Biochemist: The site on the putative damage-inducible protein DinB from Dinghuibacter is mostly helical, mixing glycines and greasy side chains with charged and polar ones. How does a minibinder cover the former while accommodating the latter?

The target sequence is MKQHFLRLFDYDHVANGLIVTALRDAPPTGNDRPQVLMAHLLASSYSWLLRCQGKSSLSVDLWPKPHWGEMESLKESNAQGWKAYLESTTDFEEKLTYQNQSGKTYTNVVGDLLAHVINHGTHHRAQIGQLLKEGGLAHLPVTDYIAYLRLKGL

The starting binder is MKKIDLDEFINFDFSKPGPSFNLIYESGAVRLVINAFKQPDGSVIVFIFGRYDEKEFNAFPLSKEEAVEKIEEIIKKIEELEKKR

Modelled complex:
Amino acid sequence: MKQHFLRLFDYDHVANGLIVTALRDAPPTGNDRPQVLMAHLLASSYSWLLRCQGKSSLSVDLWPKPHWGEMESLKESNAQGWKAYLESTTDFEEKLTYQNQSGKTYTNVVGDLLAHVINHGTHHRAQIGQLLKEGGLAHLPVTDYIAYLRLKGL
Amino acid sequence: MKKIDLDEFINFDFSKPGPSFNLIYESGAVRLVINAFKQPDGSVIVFIFGRYDEKEFNAFPLSKEEAVEKIEEIIKKIEELEKKR
Repeated sequence: MKQHFLRLFDYDHVANGLIVTALRDAPPTGNDRPQVLMAHLLASSYSWLLRCQGKSSLSVDLWPKPHWGEMESLKESNAQGWKAYLESTTDFEEKLTYQNQSGKTYTNVVGDLLAHVINHGTHHRAQIGQLLKEGGLAHLPVTDYIAYLRLKGL
Repeated sequence: MKKIDLDEFINFDFSKPGPSFNLIYESGAVRLVINAFKQPDGSVIVFIFGRYDEKEFNAFPLSKEEAVEKIEEIIKKIEELEKKR
């Protein structure tokens, strides 16, 4: 479980880097929706990291205005935070109780929450990719998990 | 600007299990986010994002010592910008 999630979260970090590069290189689309989605992706991941650490996530704005510096800082700190959390985690079958942004309480298995973070990242990266393609980006970055594995020789 | 307690960061004990420091400060035009983690080699790595309105003050990666100096610098710059408002 631990090594599998460490690999998935390294993939998530690599894939996010590819999307940020594409956002910087893409022709203007006339709106900031791709950047808003990227900022949300990173904020949501940070919110989950805090919850997994047993901290409140209520101070996290899930839909912040996109700022390049904040996105870059949060992308890098999320990667380090997830690595530290996963390296210190001993029981992926343990249940975590948390509150969502509306104050509702939920309880889920930690392994399922980690899978959600990975799935949520893939979901929004696909949305961003489609918007960038519609805005004239000639070549989308390859963010398939299998492409990451082949690149790493795994 | 509300006083940011740098002592909380300076005095945080990274030797204990689950060693991460996370601070989110937001008040008016000011936003400051500090995240710090213990690495496998025992060193601390720090990520700082600061913003006053649209002006950003970012620094990463930093050692803990570098981060103390940088946070003080950012607070000073924000306070100067607040006085000119």

Structural biologist: It lays a four-stranded sheet across the site. All the structures and binding changes here are computed predictions, not measurements.

Biochemist: Suppose the binder acquires I to H at position 24, R to Y at 31 and F to I at 60. Which way would binding move?

Structural biologist: Sharply downward, the model predicts. H24 leaves target Y46 to hydrogen-bond with target S59. Y31 still touches target E70 but cannot form arginine's salt bridge, and I60 keeps only target S73 from phenylalanine's patch. No single swap can be blamed, and the start remains the parent sequence, the best so far.

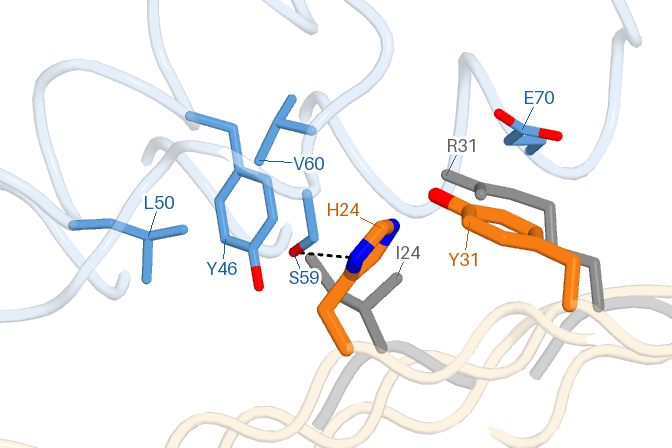
Swaps I to H at 24 and R to Y at 31 near target Y46, S59 and E70, with old side chains gray, new ones orange and target residues blue. Here and below, any dashes link polar atoms that lie close in one sampled model; only those that persist from model to model count as bonds in the text.

Biochemist: Tell me if F to T at position 37 compromises binding.

Structural biologist: Yes, severely, in the prediction. Binder F37 lies against target S77, Q80 and G81, and with threonine there is no reliable placement. Glycine leaves the helix surface exposed, and a small polar side chain probably cannot cover it as a broad ring does.

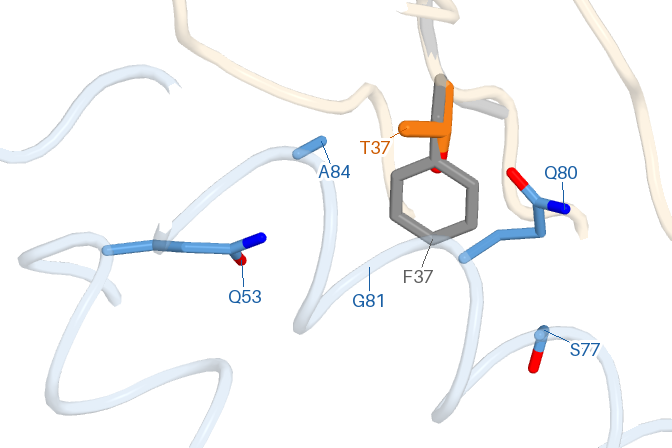
F to T at 37, overlaid on the parent pose, near target S77, Q80 and G81.

Biochemist: Does P to A at position 40 favour binding or disfavour it?

Structural biologist: Favours it, computationally, so this becomes the parent sequence. Either loop residue only grazes target E87, so contacts don't explain the gain. Removing proline may relax the loop.

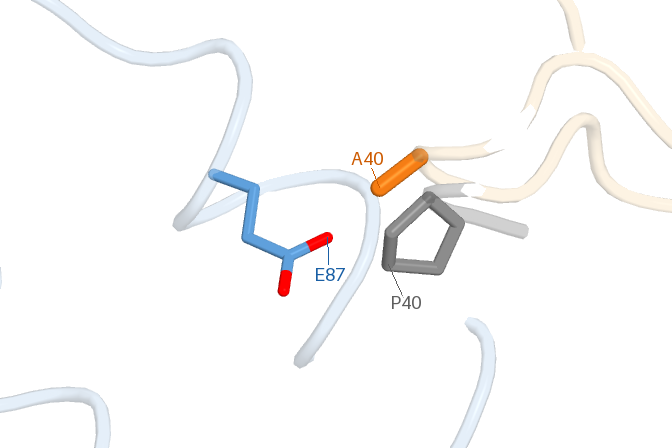
P to A at 40 near target E87.

Biochemist: If the parent sequence takes R to M at position 51, where does binding go?

Structural biologist: Far down, most likely. Methionine rests on target H67 as arginine did, but binder E54 loses its salt bridge to target K65. Arginine may help organise this polar corner.

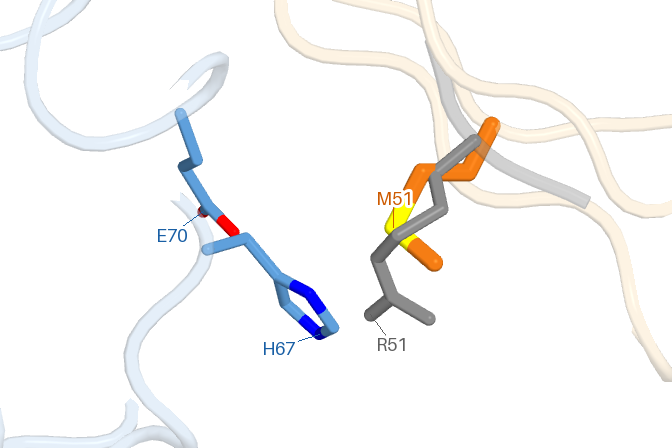
R to M at 51 near target H67 and E70.

Biochemist: Is binding compromised by F to L at position 49 with E to K at 56?

Structural biologist: Badly, by prediction, and the pose becomes uncertain. Binder F49 covered target G69 and E70, while binder E56 hydrogen-bonded to the G69 backbone. Leucine offers less surface and lysine cannot accept a hydrogen bond, so either could be responsible.

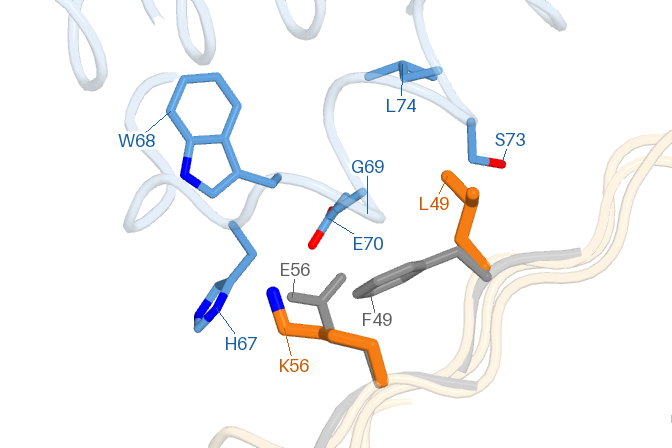
F to L at 49 and E to K at 56, overlaid on the parent pose, near target G69 and E70.

Biochemist: Do F to M at position 37, F to S at 49 and N to F at 58 help or hinder?

Structural biologist: They are expected to hinder binding greatly, with no trustworthy pose. The rings over target G81 and G69 both go, and a bulky one replaces binder N58, also against G69. Lost cover and crowding are both plausible.

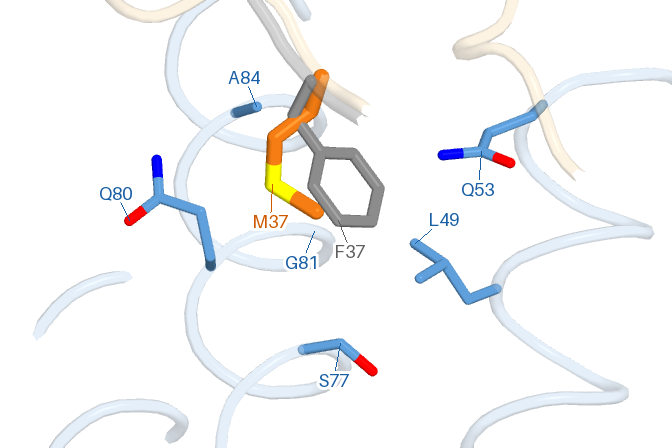
F to M at 37, overlaid on the parent pose, near target S77, Q80 and G81.

Biochemist: Imagine I to L at position 24, F to A at 49 and F to Q at 60. Which direction?

Structural biologist: Steeply downward in the model, without a dependable pose. Binder I24 had touched target Y46 and S59, and F60 target E72, S73 and E76. Alanine at 49 probably leaves a gap over target G69, though this trial doesn't isolate it.

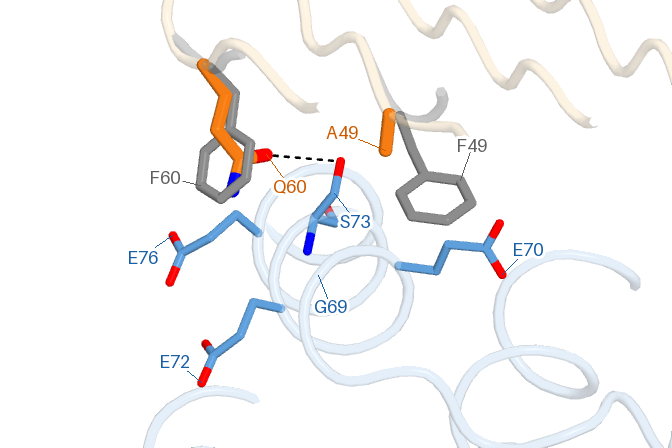
F to A at 49 and F to Q at 60 near target G69, E70, S73 and E76.

Biochemist: Tell me whether P to K at position 17 with F to E at 60 compromises binding.

Structural biologist: It doesn't; predicted binding strengthens, and both are carried forward. Neither new residue holds a steady contact, so the ring at 60 is dispensable here. Binder P19 now meets target A84 and S88, and binder N35 hydrogen-bonds to target S77, while binder R31 loses its salt bridge and S20 a hydrogen bond to target K55. The sheet may settle differently, but neither swap can claim the credit.

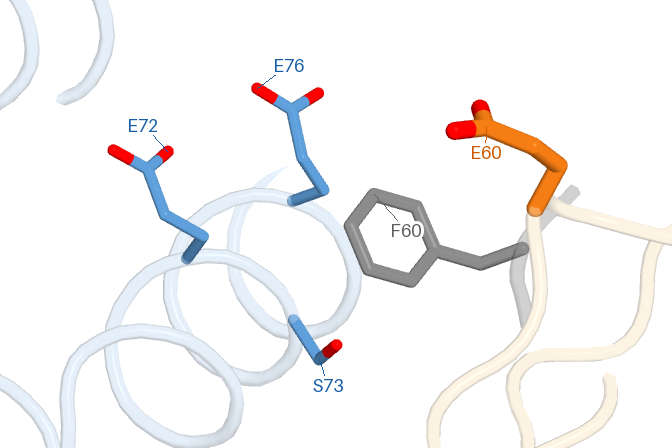
F to E at 60 near target E72, S73 and E76.

Biochemist: Do E to S at position 26, Q to K at 39 and E to D at 54 favour binding?

Structural biologist: They disfavour it, the prediction says. Position 26 makes no lasting contact either way. K39 loses glutamine's hydrogen bond to target Q80. The shorter D54 keeps the salt bridge to target K65 but loses the hydrogen bond to target H67, perhaps for lack of reach. The previous trial's contact shifts also reverse.

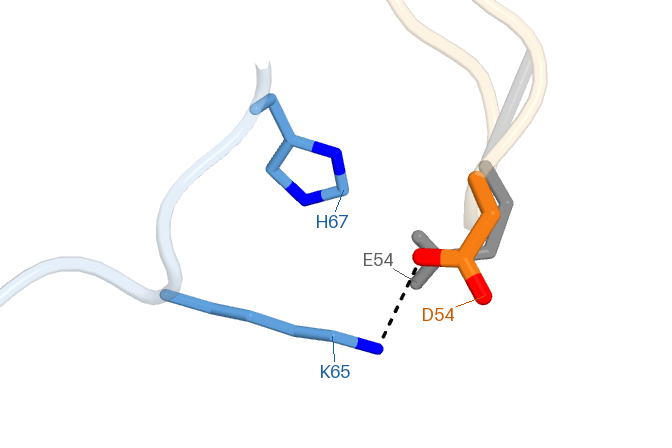
E to D at 54 near target K65 and H67.

Biochemist: Where would P to L at position 19, I to N at 45 and E to I at 56 take binding?

Structural biologist: Much lower, most likely. L19 loses target S88 and only brushes A84, and N45 trades packing on target Q80 for a hydrogen bond. I56 still touches target H67 but cannot bond to the backbone of target G69 and E70, as the carboxylate did. Those backbone groups may want an acceptor.

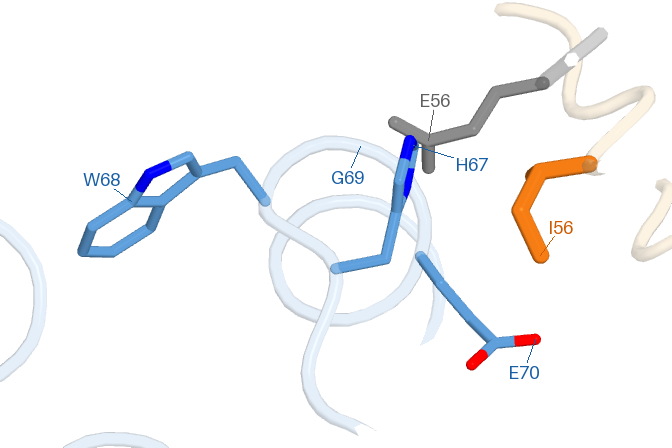
E to I at 56 near target H67, G69 and E70.

Biochemist: Does F to Y at position 47 compromise binding?

Structural biologist: No, modelled binding is intact, about level, and the parent sequence stays. Both rings lie on target E76, S77 and Q80, and the hydroxyl finds no evident partner.

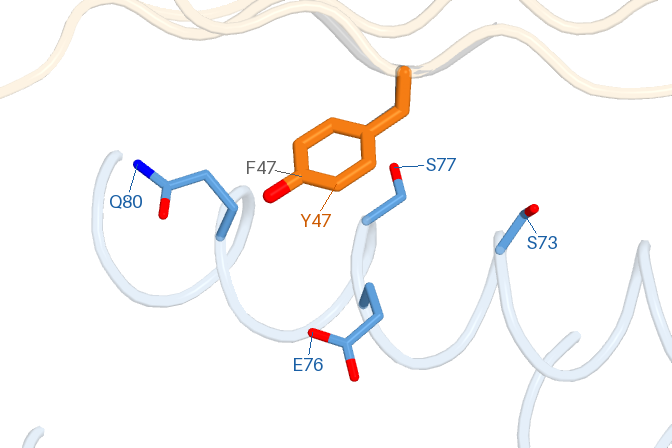
F to Y at 47 near target E76, S77 and Q80.

Biochemist: Is binding favoured or disfavoured by L to Y at position 23 plus F to Y at 47?

Structural biologist: Neither, the model suggests, so neither swap is kept. Position 23 has no stable target contact before or after, and Y47 packs like phenylalanine. Binder E56 sits near the like-charged target E70 without apparent net cost.

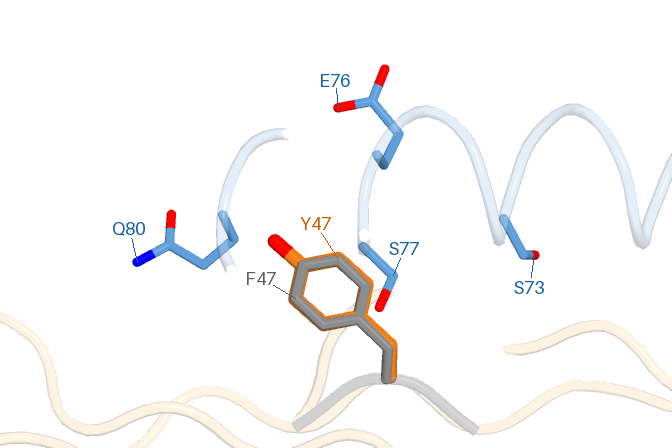
F to Y at 47 beside target S73, E76, S77 and Q80.

Biochemist: Given R to F at position 31, N to Q at 35 and Q to L at 39, how would binding move?

Structural biologist: A long way down, by prediction, with no credible pose. Binder R31 only grazed target E70, but N35 hydrogen-bonded to target Y46 and S77, and Q39 to target Q80. Glutamine may overshoot at 35, and leucine has no polar group; their shares are unresolved.

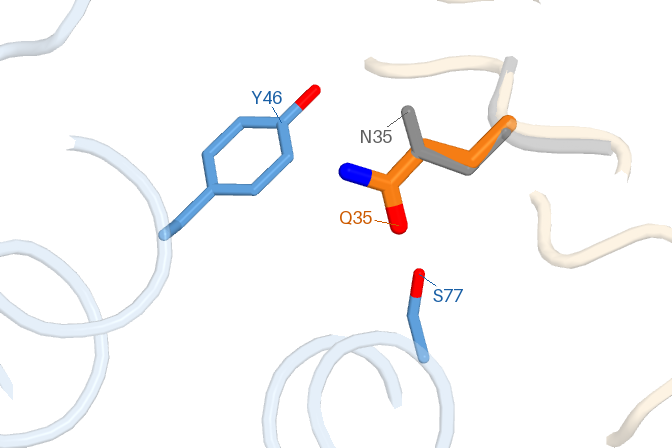
N to Q at 35, overlaid on the parent pose, near target Y46 and S77.

Biochemist: Tell me if P to A at position 19, F to Y at 47 and N to V at 58 compromise binding.

Structural biologist: They don't; computed binding improves, and all join the parent sequence. A19 gives up target A84 and S88, Y47 keeps its patch, and V58 touches target G69 as asparagine did. Binder R31 regains its salt bridge and S20 its bond to target K55, while binder N22 and N35 lose bonds to target K55 and S77. Valine suits strands, which may help. Y47 alone was neutral, so the gain probably involves 19 or 58.

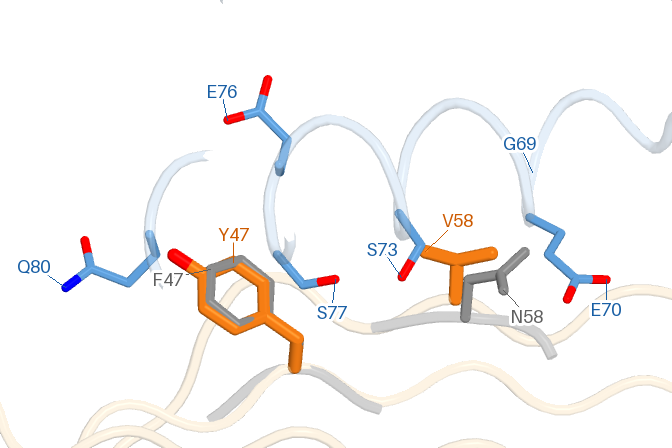
F to Y at 47 and N to V at 58 near target G69, E76, S77 and Q80.

Biochemist: Do F to L at position 37 and Y to F at 47 help binding or hurt it?

Structural biologist: They hurt it greatly in the model, and the pose is unresolved. Phenylalanine served at 47 earlier, so suspicion falls on leucine, which probably cannot span target L49, S77, Q80 and G81 as binder F37 did.

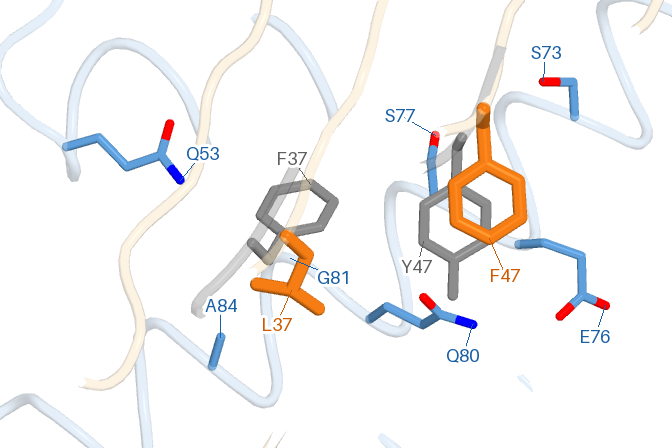
F to L at 37 and Y to F at 47 near target S77, Q80 and G81.

Biochemist: With N to M at position 22, R to E at 31 and Q to A at 39, which way does binding go?

Structural biologist: Strongly downward, it is predicted, with no convincing placement. Binder N22 rested on target L50, and Q39 hardly reached target Q80. E31 replaces the salt bridge to target E70 with a like charge, a plausible but unisolated cause.

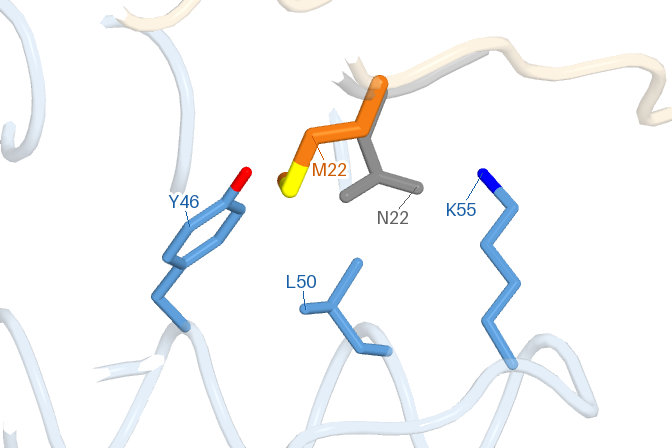
N to M at 22, overlaid on the parent pose, near target Y46, L50 and K55.

Biochemist: Which design comes out best, and what does this target want?

Structural biologist: The one carrying K17, A19, A40, Y47, V58 and E60, predicted to bind far better than the start, with a confident interface.

Its sequence is MKKIDLDEFINFDFSKKGASFNLIYESGAVRLVINAFKQADGSVIVYIFGRYDEKEFVAEPLSKEEAVEKIEEIIKKIEELEKKR

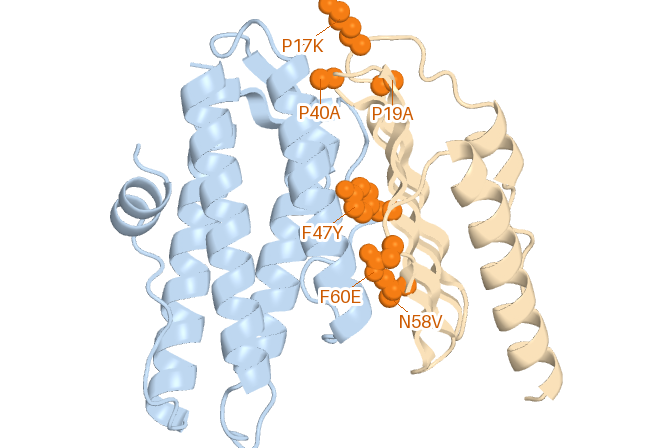
The final complex, target pale blue and binder pale orange, with changed side chains as orange spheres.

Structural biologist: The predictions favour aromatic cover on the helices: binder F37 over target G81, F49 over target G69, and phenylalanine or tyrosine at 47 against target E76, S77 and Q80. Around those, they favour binder R51 beside target H67, E54 reaching target K65, E56 accepting backbone hydrogen bonds, R31 near target E70, and N35 and I24 on target Y46. Binder S20, never varied, bonds to target Q53 and K55. The favoured design also drops the loop prolines at 17, 19 and 40 and the ring at 60.

The predictions argue against shrinking F37 or removing R51, each tested alone. On evidence from combined swaps only, they also discourage shrinking F49, replacing E56 or putting an acid at 31.